Antibody substitutions against a Nocardia beta-sandwich protein

The target is the LtfC/p132/Gp6 beta-sandwich domain-containing protein from Nocardia.

Target sequence, possibly one domain of the protein: MAESCCTPLVTGSGNAPGELRVNVVCGDPINLSFRRCGGWPGDTTATLRLAHPWDWSATIAGTIVGEYLTFHIPPDDARQIPRDAVASIHLEHPGVDPYTWLSGRVHHRGGCC

Starting antibody Fv, numbered sequentially along each chain: VH: QVQLVQSGAEVKKPGASVKVSCKASGYNFLDYDIEWVRQAPRQGLEWMGEIILYKDRTRLNQKFKDRVTMTRDTSTSTVYMELSSLRSEDTAVYYCARSSFSLPFEYWGQGTLVTVSS VL: DIVMTQTPLSLSVTPGQPASISCRSSQSVLFLDFLNLLYWYLHKPGQPPQLLIYEASNRFSGVPDRFSGSGSGTDFTLKISRVEAEDVGVYYCMQSIQPPATFGGGTKVEIK

Co-folded model of the target and the binder:
Amino acid sequence: MAESCCTPLVTGSGNAPGELRVNVVCGDPINLSFRRCGGWPGDTTATLRLAHPWDWSATIAGTIVGEYLTFHIPPDDARQIPRDAVASIHLEHPGVDPYTWLSGRVHHRGGCC
Amino acid sequence: QVQLVQSGAEVKKPGASVKVSCKASGYNFLDYDIEWVRQAPRQGLEWMGEIILYKDRTRLNQKFKDRVTMTRDTSTSTVYMELSSLRSEDTAVYYCARSSFSLPFEYWGQGTLVTVSS
Amino acid sequence: DIVMTQTPLSLSVTPGQPASISCRSSQSVLFLDFLNLLYWYLHKPGQPPQLLIYEASNRFSGVPDRFSGSGSGTDFTLKISRVEAEDVGVYYCMQSIQPPATFGGGTKVEIK
């Protein structure tokens, strides 16, 4: 069992996004969780975007409770995600322009879908 | 390892149809897409369309306007491309290719020469 | 359709000398502000095309490091630091940002 560590927050335009990996397991929902020590800035919004230029895209609003930012995708929606879709998490804090915090790829595990 | 083996050369008359097969081996057939690309004599490469195998869906280049059908047979790990209403300008080598979003046209079949002569 | 324009149309290169091929797209191929959906292929005589460079700058498995790709947005370059006899063929760029996927017109590389 991997113990969750606090996720560093890199802010400001000009910084490269951190790495994001989203695993799709056939038949499972997708649940992502990110902890920030000390909590998230007030009124932070977070959006997970999954996109494939020819196929589709989806935007999932993040939920912040305490120190945890989470995203949930039900199994039926998760099965619609194309192989190798681009994944990114965008943050917006009050008084700060939105920015890409993390980016990466969707990886399909188990080939039943 | 990964192999895409296509059916043999064909000679057709204008107005006929041709169906080219592409048999995949060496990987999990449904895990990748199959693209079709052709090359007419003294010309470049032209994308015809794809079949998204895990969804059994196709996306076609509009240039071919309902003249192209792509199908699969999962029991034989084979994809078919059928081009109808053939014209002399359809004379080309037709390739199938395995694709993913990260690595489009990663592995190619050997090509199938289709000659349309009047 | 995105038009991919390659220059030059042909190159005649002395073995061991560098070669440089340009590809320009009629629209940006930069996806989500960070990912260039631009690819390079080599079509050797008597063989099917083979992938060389993916996402503008990454060498595909087994491709020698004398091949390198660069560029972003609309302007891309493939370089061969030292051309060898086995590099002869027609080089194509391709975009996958929007359907239809389109290829450049090709650049024929020959040995002097």
């Amino acid at each position: 069992m991997a113990e969750s560590c606090c996720t560093p927050l890199v802010t400001g335009s000009g910084n490269a996004p951190g790495e994001l990996r989203v695993n799709v397991v056939c038949g499972d929902p997708i649940n992502l969780s990110f902890r920030r020590c000390g909590g998230w800035p007030g009124d932070t919004t977070a959006t997970l975007r999954l996109a494939h230029p020819w196929d589709w895209s989806a935007t999932i609003a993040g939920t912040i409770v305490g120190e945890y930012l989470t995203f949930h995708i039900p199994p039926d929606d998760a099965r619609q995600i194309p192989r190798d879709a681009v994944a990114s998490i965008h943050l917006e804090h009050p008084g700060v322009d939105p920015y890409t915090w993390l980016s990466g790829r969707v990886h399909h595990r188990g080939g039943c879908c | 390892q990964v192999q895409l083996v296509q059916s043999g050369a064909e000679v057709k008359k204008p107005g006929a149809s041709v169906k080219v097969s592409c048999k995949a081996s060496g990987y999990n057939f449904l895990d990748y897409d199959i693209e079709w690309v052709r090359q007419a004599p003294r010309q470049g490469l032209e994308w015809m369309g794809e079949i998204i195998l895990y969804k059994d869906r196709t996306r076609l280049n509009q240039k071919f306007k309902d003249r192209v059908t792509m199908t699969r047979d999962t029991s034989t790990s084979t994809v078919y491309m059928e081009l109808s209403s053939l014209r002399s300008e359809d004379t080309a080598v037709y390739y199938c290719a395995r694709s993913s979003f990260s690595l489009p046209f990663e592995y190619w079949g050997q090509g199938t020469l289709v000659t349309v002569s009047s | 359709d995105i038009v991919m324009t390659q220059t030059p149309l042909s190159l005649s290169v002395t073995p061991g000398q560098p070669a440089s091929i340009s590809c320009r797209s009629s629209q940006s191929v930069l996806f989500l502000d960070f990912l260039n959906l631009l690819y390079w292929y080599l079509h050797k005589p008597g063989q099917p095309p083979q992938l060389l460079i993916y996402e503008a700058s990454n060498r595909f498995s087994g491709v020698p490091d004398r091949f390198s790709g660069s560029g972003s947005g609309t302007d891309f370059t493939l370089k061969i630091s030292r051309v060898e006899a086995e590099d002869v063929g027609v080089y194509y760029c391709m975009q996958s940002i929007q359907p239809p996927a389109t290829f450049g017109g090709g650049t024929k590389v020959e040995i002097k």

Every structure and outcome here is a computed prediction, and none has been measured.

1. Q: How does the starting baseline respond to alanine in place of VH Pro104, leucine in place of VL Ile97 and proline in place of VL Ala101? A: It performs about the same in silico, so nothing is kept. VH 104 and VL 97 make little contact either way. The new proline, like alanine, rests against target Trp54, while VH Glu50 and VH Phe101 lose some packing.

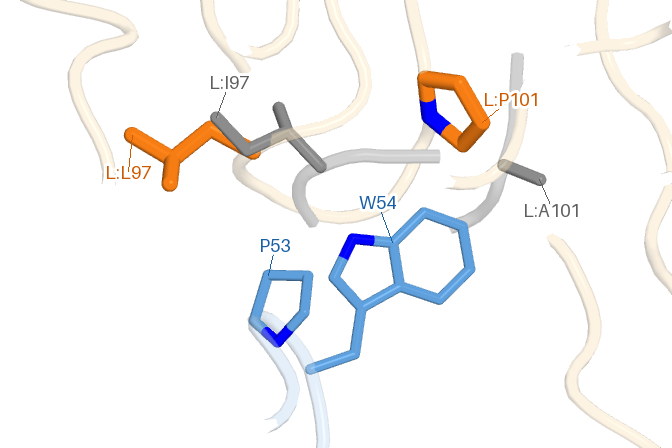
The VL 97 and 101 substitutions beside target Pro53 and Trp54, with old side chains gray, new ones orange and target residues blue. Throughout, dashed lines are the polar contacts of just the one model drawn; the text follows the consensus of the predictions, so the two can differ.

2. Q: What does leucine in place of VH Phe101, in CDR-H3, do? A: It outperforms the baseline in silico and is kept. Phenylalanine touches target His52, Pro53, Asp84, Val86 and Arg105. Leucine retains Pro53 and Asp84 and adds a backbone hydrogen bond to the latter, suggesting that a smaller hydrophobic side chain lets the loop settle better.

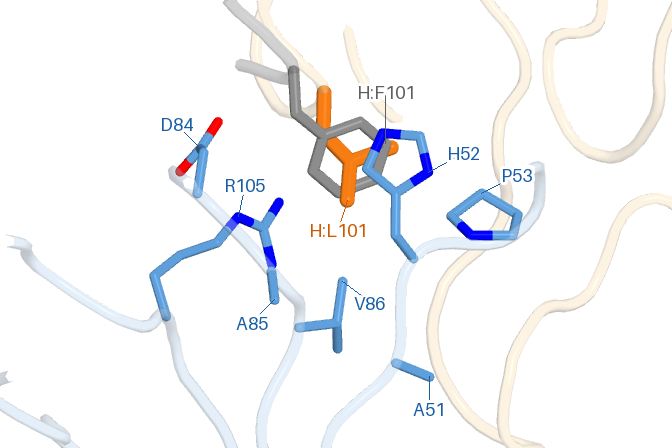
Leucine in place of VH Phe101, near target Pro53 and Asp84.

3. Q: What follows from phenylalanine in place of VH Arg59, glutamate in place of VH Ser102 and tryptophan in place of VL Phe34? A: This design outperforms in silico and becomes the baseline. VH 59 still lies against target Trp54 but loses a hydrogen bond to its backbone. VH 102 trades hydrogen bonds with target Asp84 for a salt bridge to target Arg105. The larger CDR-L1 ring keeps target Val86, Ser88 and Ser103, reaches Thr100 and Gly104, and hydrogen-bonds to Ser88. No substitution can be credited alone.

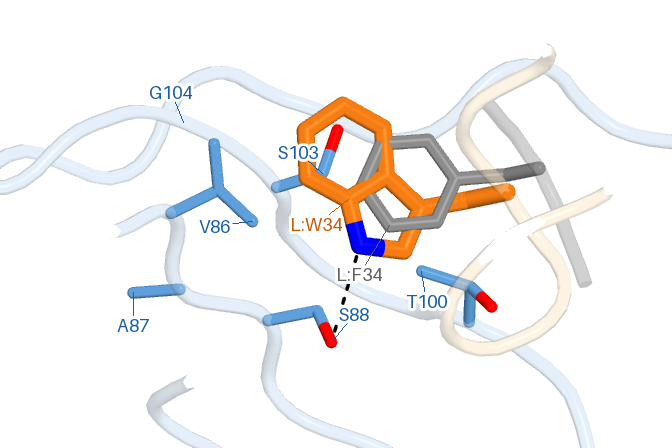
Tryptophan in place of VL Phe34, near target Val86, Ser88 and Thr100.

4. Q: What about valine in place of VH Ile52, glycine in place of VL Ser96 and leucine in place of VL Pro99? A: Together they outperform the baseline in silico and carry forward. VH 52 has no stable contact either way, VL 96 loses its backbone hydrogen bond to target Trp54, and VL 99 stays against that tryptophan. These contacts leave the gain unexplained.

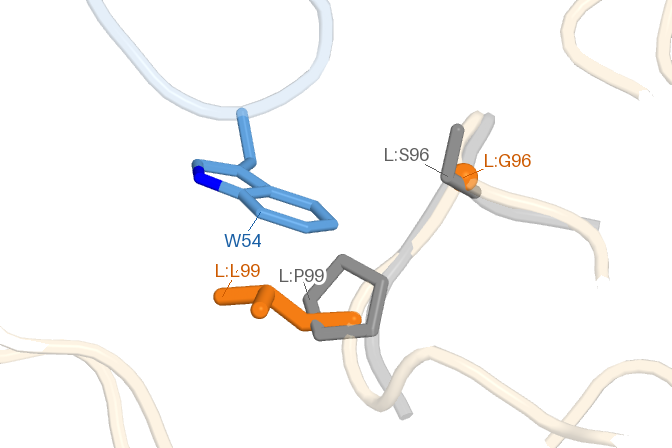
The VL 96 and 99 substitutions beside target Trp54.

5. Q: How do aspartate in place of VH Leu30, arginine in place of VH Phe59, alanine in place of VL Gly96 and leucine in place of VL Ile97 fare? A: They roughly match the baseline in silico and are dropped. VH 30 still only grazes target Arg83. The other three gain hydrogen bonds with target Trp54, and arginine pairs with target Asp55, so extra polar contacts need not improve a design.

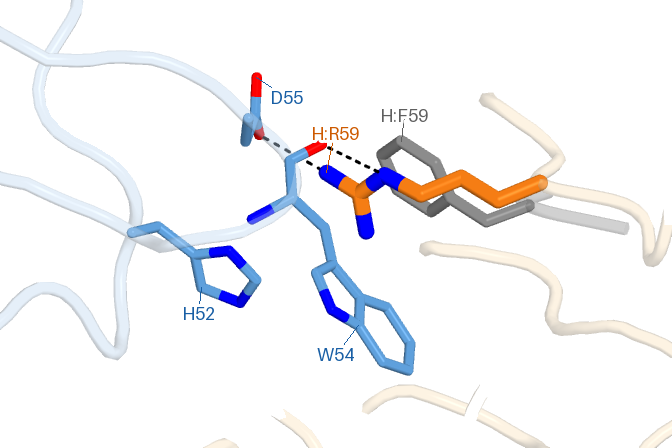
Arginine in place of VH Phe59, near target Trp54 and Asp55.

6. Q: What happens with phenylalanine in place of VH Leu101, valine in place of VL Phe31 and tyrosine in place of VL Leu99? A: The design underperforms badly in silico, and the baseline stays. Beforehand, VH Leu101 and VL Phe31 both meet target His52 and Pro53, and VL Leu99 meets target Trp54. The altered antibody cannot be placed reliably, so its contacts are unknown.

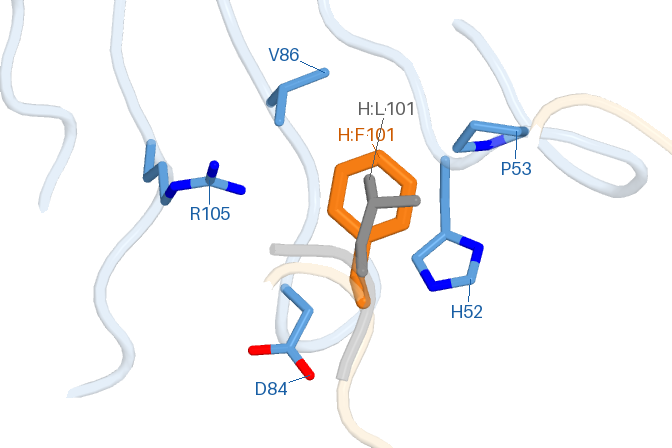
Phenylalanine in place of VH Leu101, with target His52, Pro53 and Asp84.

7. Q: What comes of asparagine in place of VH Tyr54, tyrosine in place of VH Leu101, glycine in place of VL Leu32 and arginine in place of VL Leu99? A: In silico, the set underperforms by a wide margin and is discarded. The original side chains cover target Arg83, Asp84, Arg49 and Ala51 through Trp54. Disturbing that packing may be the cause, but no trustworthy arrangement emerges to show it.

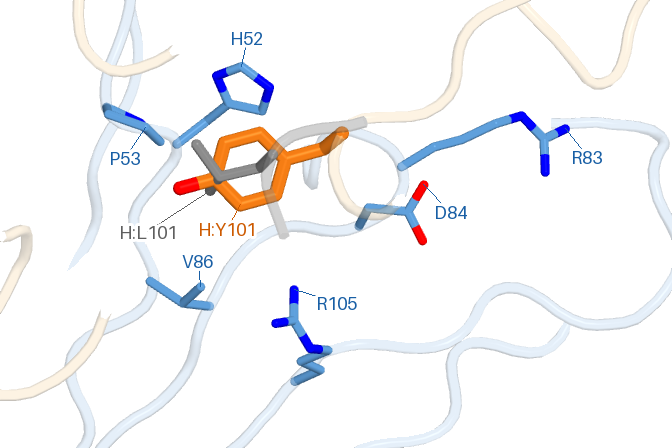
Tyrosine in place of VH Leu101, with target Pro53, Arg83 and Asp84.

8. Q: And isoleucine in place of VH Arg57, threonine in place of VH Leu101, tryptophan in place of VL Phe31 and methionine in place of VL Leu32? A: They greatly underperform in silico, leaving the baseline unchanged. Isoleucine cannot keep arginine's salt bridge to target Asp55, and the others alter side chains that meet target Ala51 through Pro53. The modelled complex is too uncertain to assign blame.

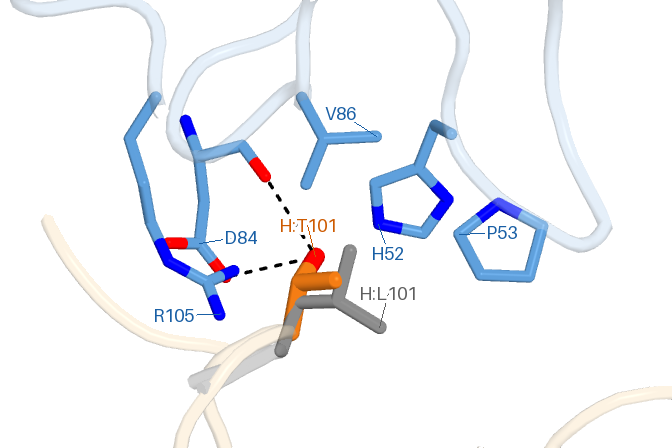
Threonine in place of VH Leu101, with target His52, Pro53 and Asp84.

9. Q: What results from leucine in place of VL Phe31, tyrosine in place of VL Asp33, threonine in place of VL Trp34 and phenylalanine in place of VL Gly96? A: This design underperforms heavily in silico and is set aside. VL 31 loses target Ala51 and His52, while VL 34 loses target Val86, Ser88 and Gly104. The new tyrosine reaches target His90 and the new phenylalanine target Trp54, apparently without making up for the lost CDR-L1 rings.

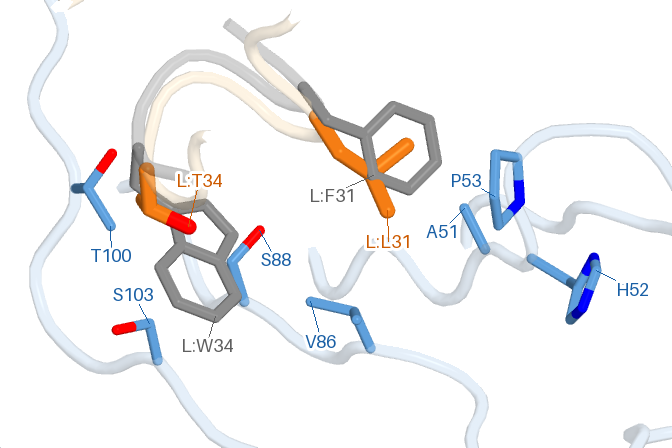
The VL 31 and 34 substitutions near target Pro53, Val86 and Ser103.

10. Q: Does threonine in place of VH Ser100 matter? A: The design is about level in silico, so serine stays. Both small CDR-H3 side chains merely brush target Asp84, probably leaving the added methyl group little to do.

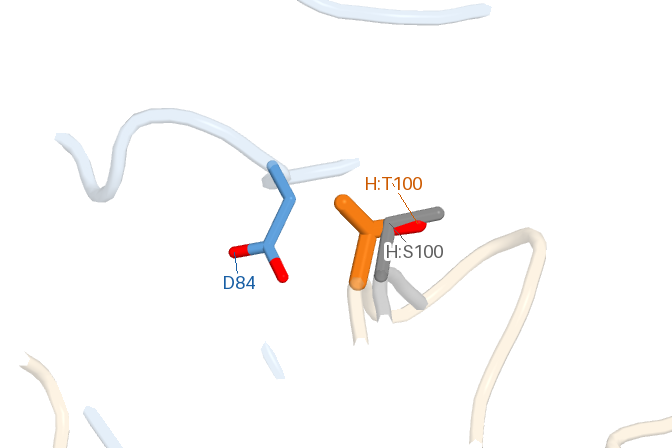
Threonine in place of VH Ser100, beside target Asp84.

11. Q: How do histidine in place of VH Tyr54, alanine in place of VH Glu102 and histidine in place of VL Phe31 compare with the baseline? A: They underperform sharply in silico and are not kept. VH 54 remains against target Arg83, but alanine forfeits the salt bridge to target Arg105. VL 31 hydrogen-bonds to the backbone of target Ala51 while losing His52. Elsewhere, the salt bridge from VH Lys55 to target Asp55 breaks and VL Trp34 loses some packing. Any of these losses may contribute.

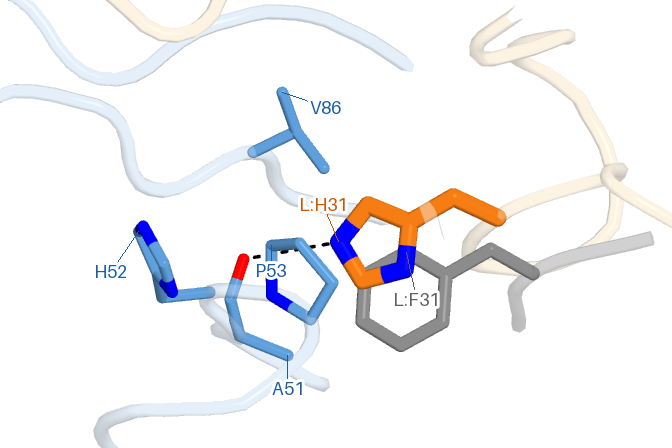
Histidine in place of VL Phe31, near target Ala51, His52, Pro53 and Val86.

12. Q: What does methionine in place of VH Phe105 change? A: Little in silico, and the baseline stands. Neither residue makes lasting contact with the target, which likely explains the tolerance at this CDR-H3 position.

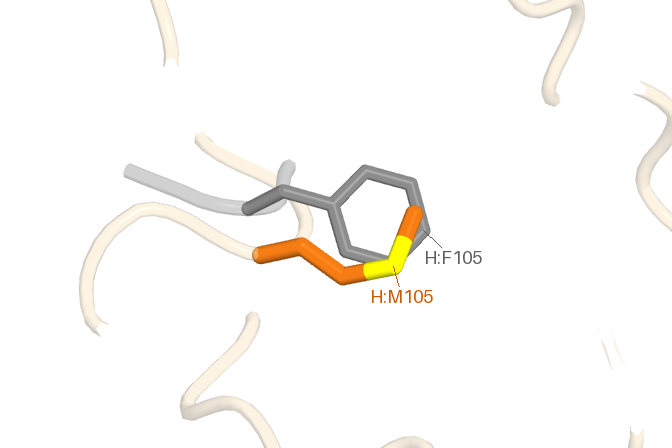
Methionine in place of VH Phe105, with no target residue near enough to draw.

13. Q: What about asparagine in place of VH Asp33, isoleucine in place of VH Leu53, valine in place of VL Ile97 and proline in place of VL Ala101? A: The combination outperforms in silico and becomes the baseline. Asparagine removes a negative charge near target Asp84, plausibly easing repulsion. Proline gains contact with target Trp54, which also acquires a hydrogen bond from VH Glu50, although VL Leu37 leaves target Pro53. VH 53 and VL 97 remain peripheral. The same proline brings no net gain in design 1, and no single effect is isolated here.

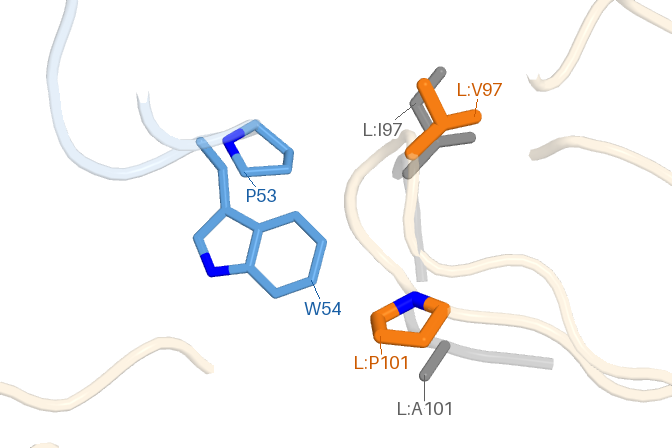
The VL 97 and 101 substitutions beside target Pro53 and Trp54.

14. Q: How does asparagine in place of VH Leu101 fare? A: It underperforms severely in silico, so leucine remains. Asparagine hydrogen-bonds to the backbone of target Asp84 but gives up Pro53, and neighbouring VH Glu102 loses its salt bridge to target Arg105. A polar amide seems a poor partner for the nonpolar proline ring.

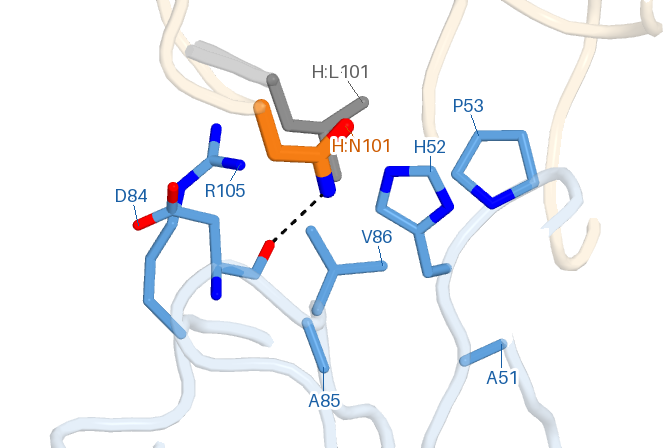
Asparagine in place of VH Leu101, near target Pro53, Asp84 and Arg105.

15. Q: What happens with asparagine in place of VH Ser100? A: The result is a near tie in silico, and the baseline holds. Asparagine sits more fully against target Asp84, VH Tyr54 reaches target Cys113 and VH Leu101 reaches target His52, all without evident benefit.

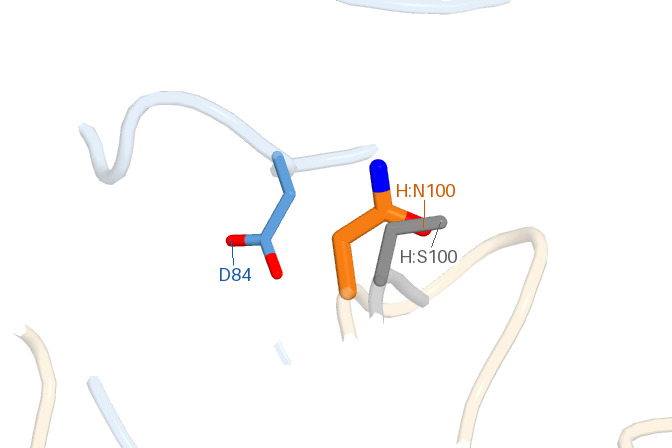
Asparagine in place of VH Ser100, beside target Asp84.

The best overall is design 13, which also carries the substitutions of designs 2, 3 and 4. It far outperforms the start in silico, with a confidently predicted interface.

Final sequence: VH: QVQLVQSGAEVKKPGASVKVSCKASGYNFLDYNIEWVRQAPRQGLEWMGEIVIYKDRTFLNQKFKDRVTMTRDTSTSTVYMELSSLRSEDTAVYYCARSSLELPFEYWGQGTLVTVSS VL: DIVMTQTPLSLSVTPGQPASISCRSSQSVLFLDWLNLLYWYLHKPGQPPQLLIYEASNRFSGVPDRFSGSGSGTDFTLKISRVEAEDVGVYYCMQGVQLPPTFGGGTKVEIK

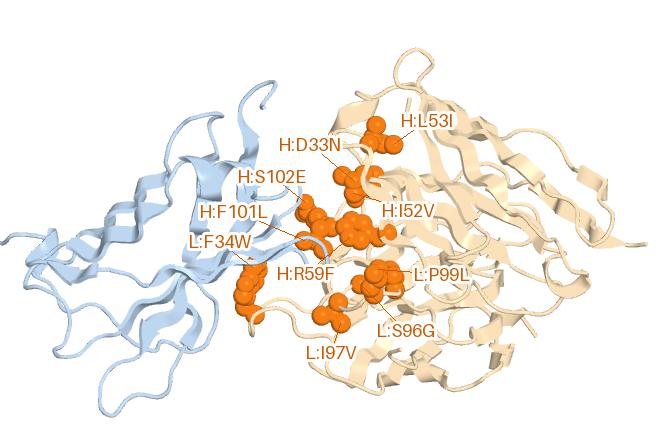
The final complex, with the target pale blue, the binder pale orange and side chains changed from the start as orange spheres.

What does this target want from a binder? The predictions favor hydrophobic cover for its Ala51 to Trp54 stretch and Val86. Leucine is the preferred residue tried at VH 101, against target Pro53, and has the clearest support from single substitutions. VH Phe59, VL Leu99 and VL Pro101 surround target Trp54, with VH Glu50 supplying a hydrogen bond. Aromatic rings at VL 31 and 34 appear suited to the target's strands, where VL Trp34 also hydrogen-bonds to target Ser88, though this evidence comes from combined substitutions.

Around that core, the predictions favor complementary charges: VH Glu102 and VL Glu55 for target Arg105, VL Asp33 for target Arg49, and VH Lys55 for target Asp55, with a neutral VH 33 near target Asp84. They disfavor asparagine at VH 101 and, less strongly, phenylalanine. Every design replacing VL Phe31 fares far worse, always alongside other changes, so that ring is best left alone. The substitutions tried at VH 100, 104 and 105 offer no predicted gain.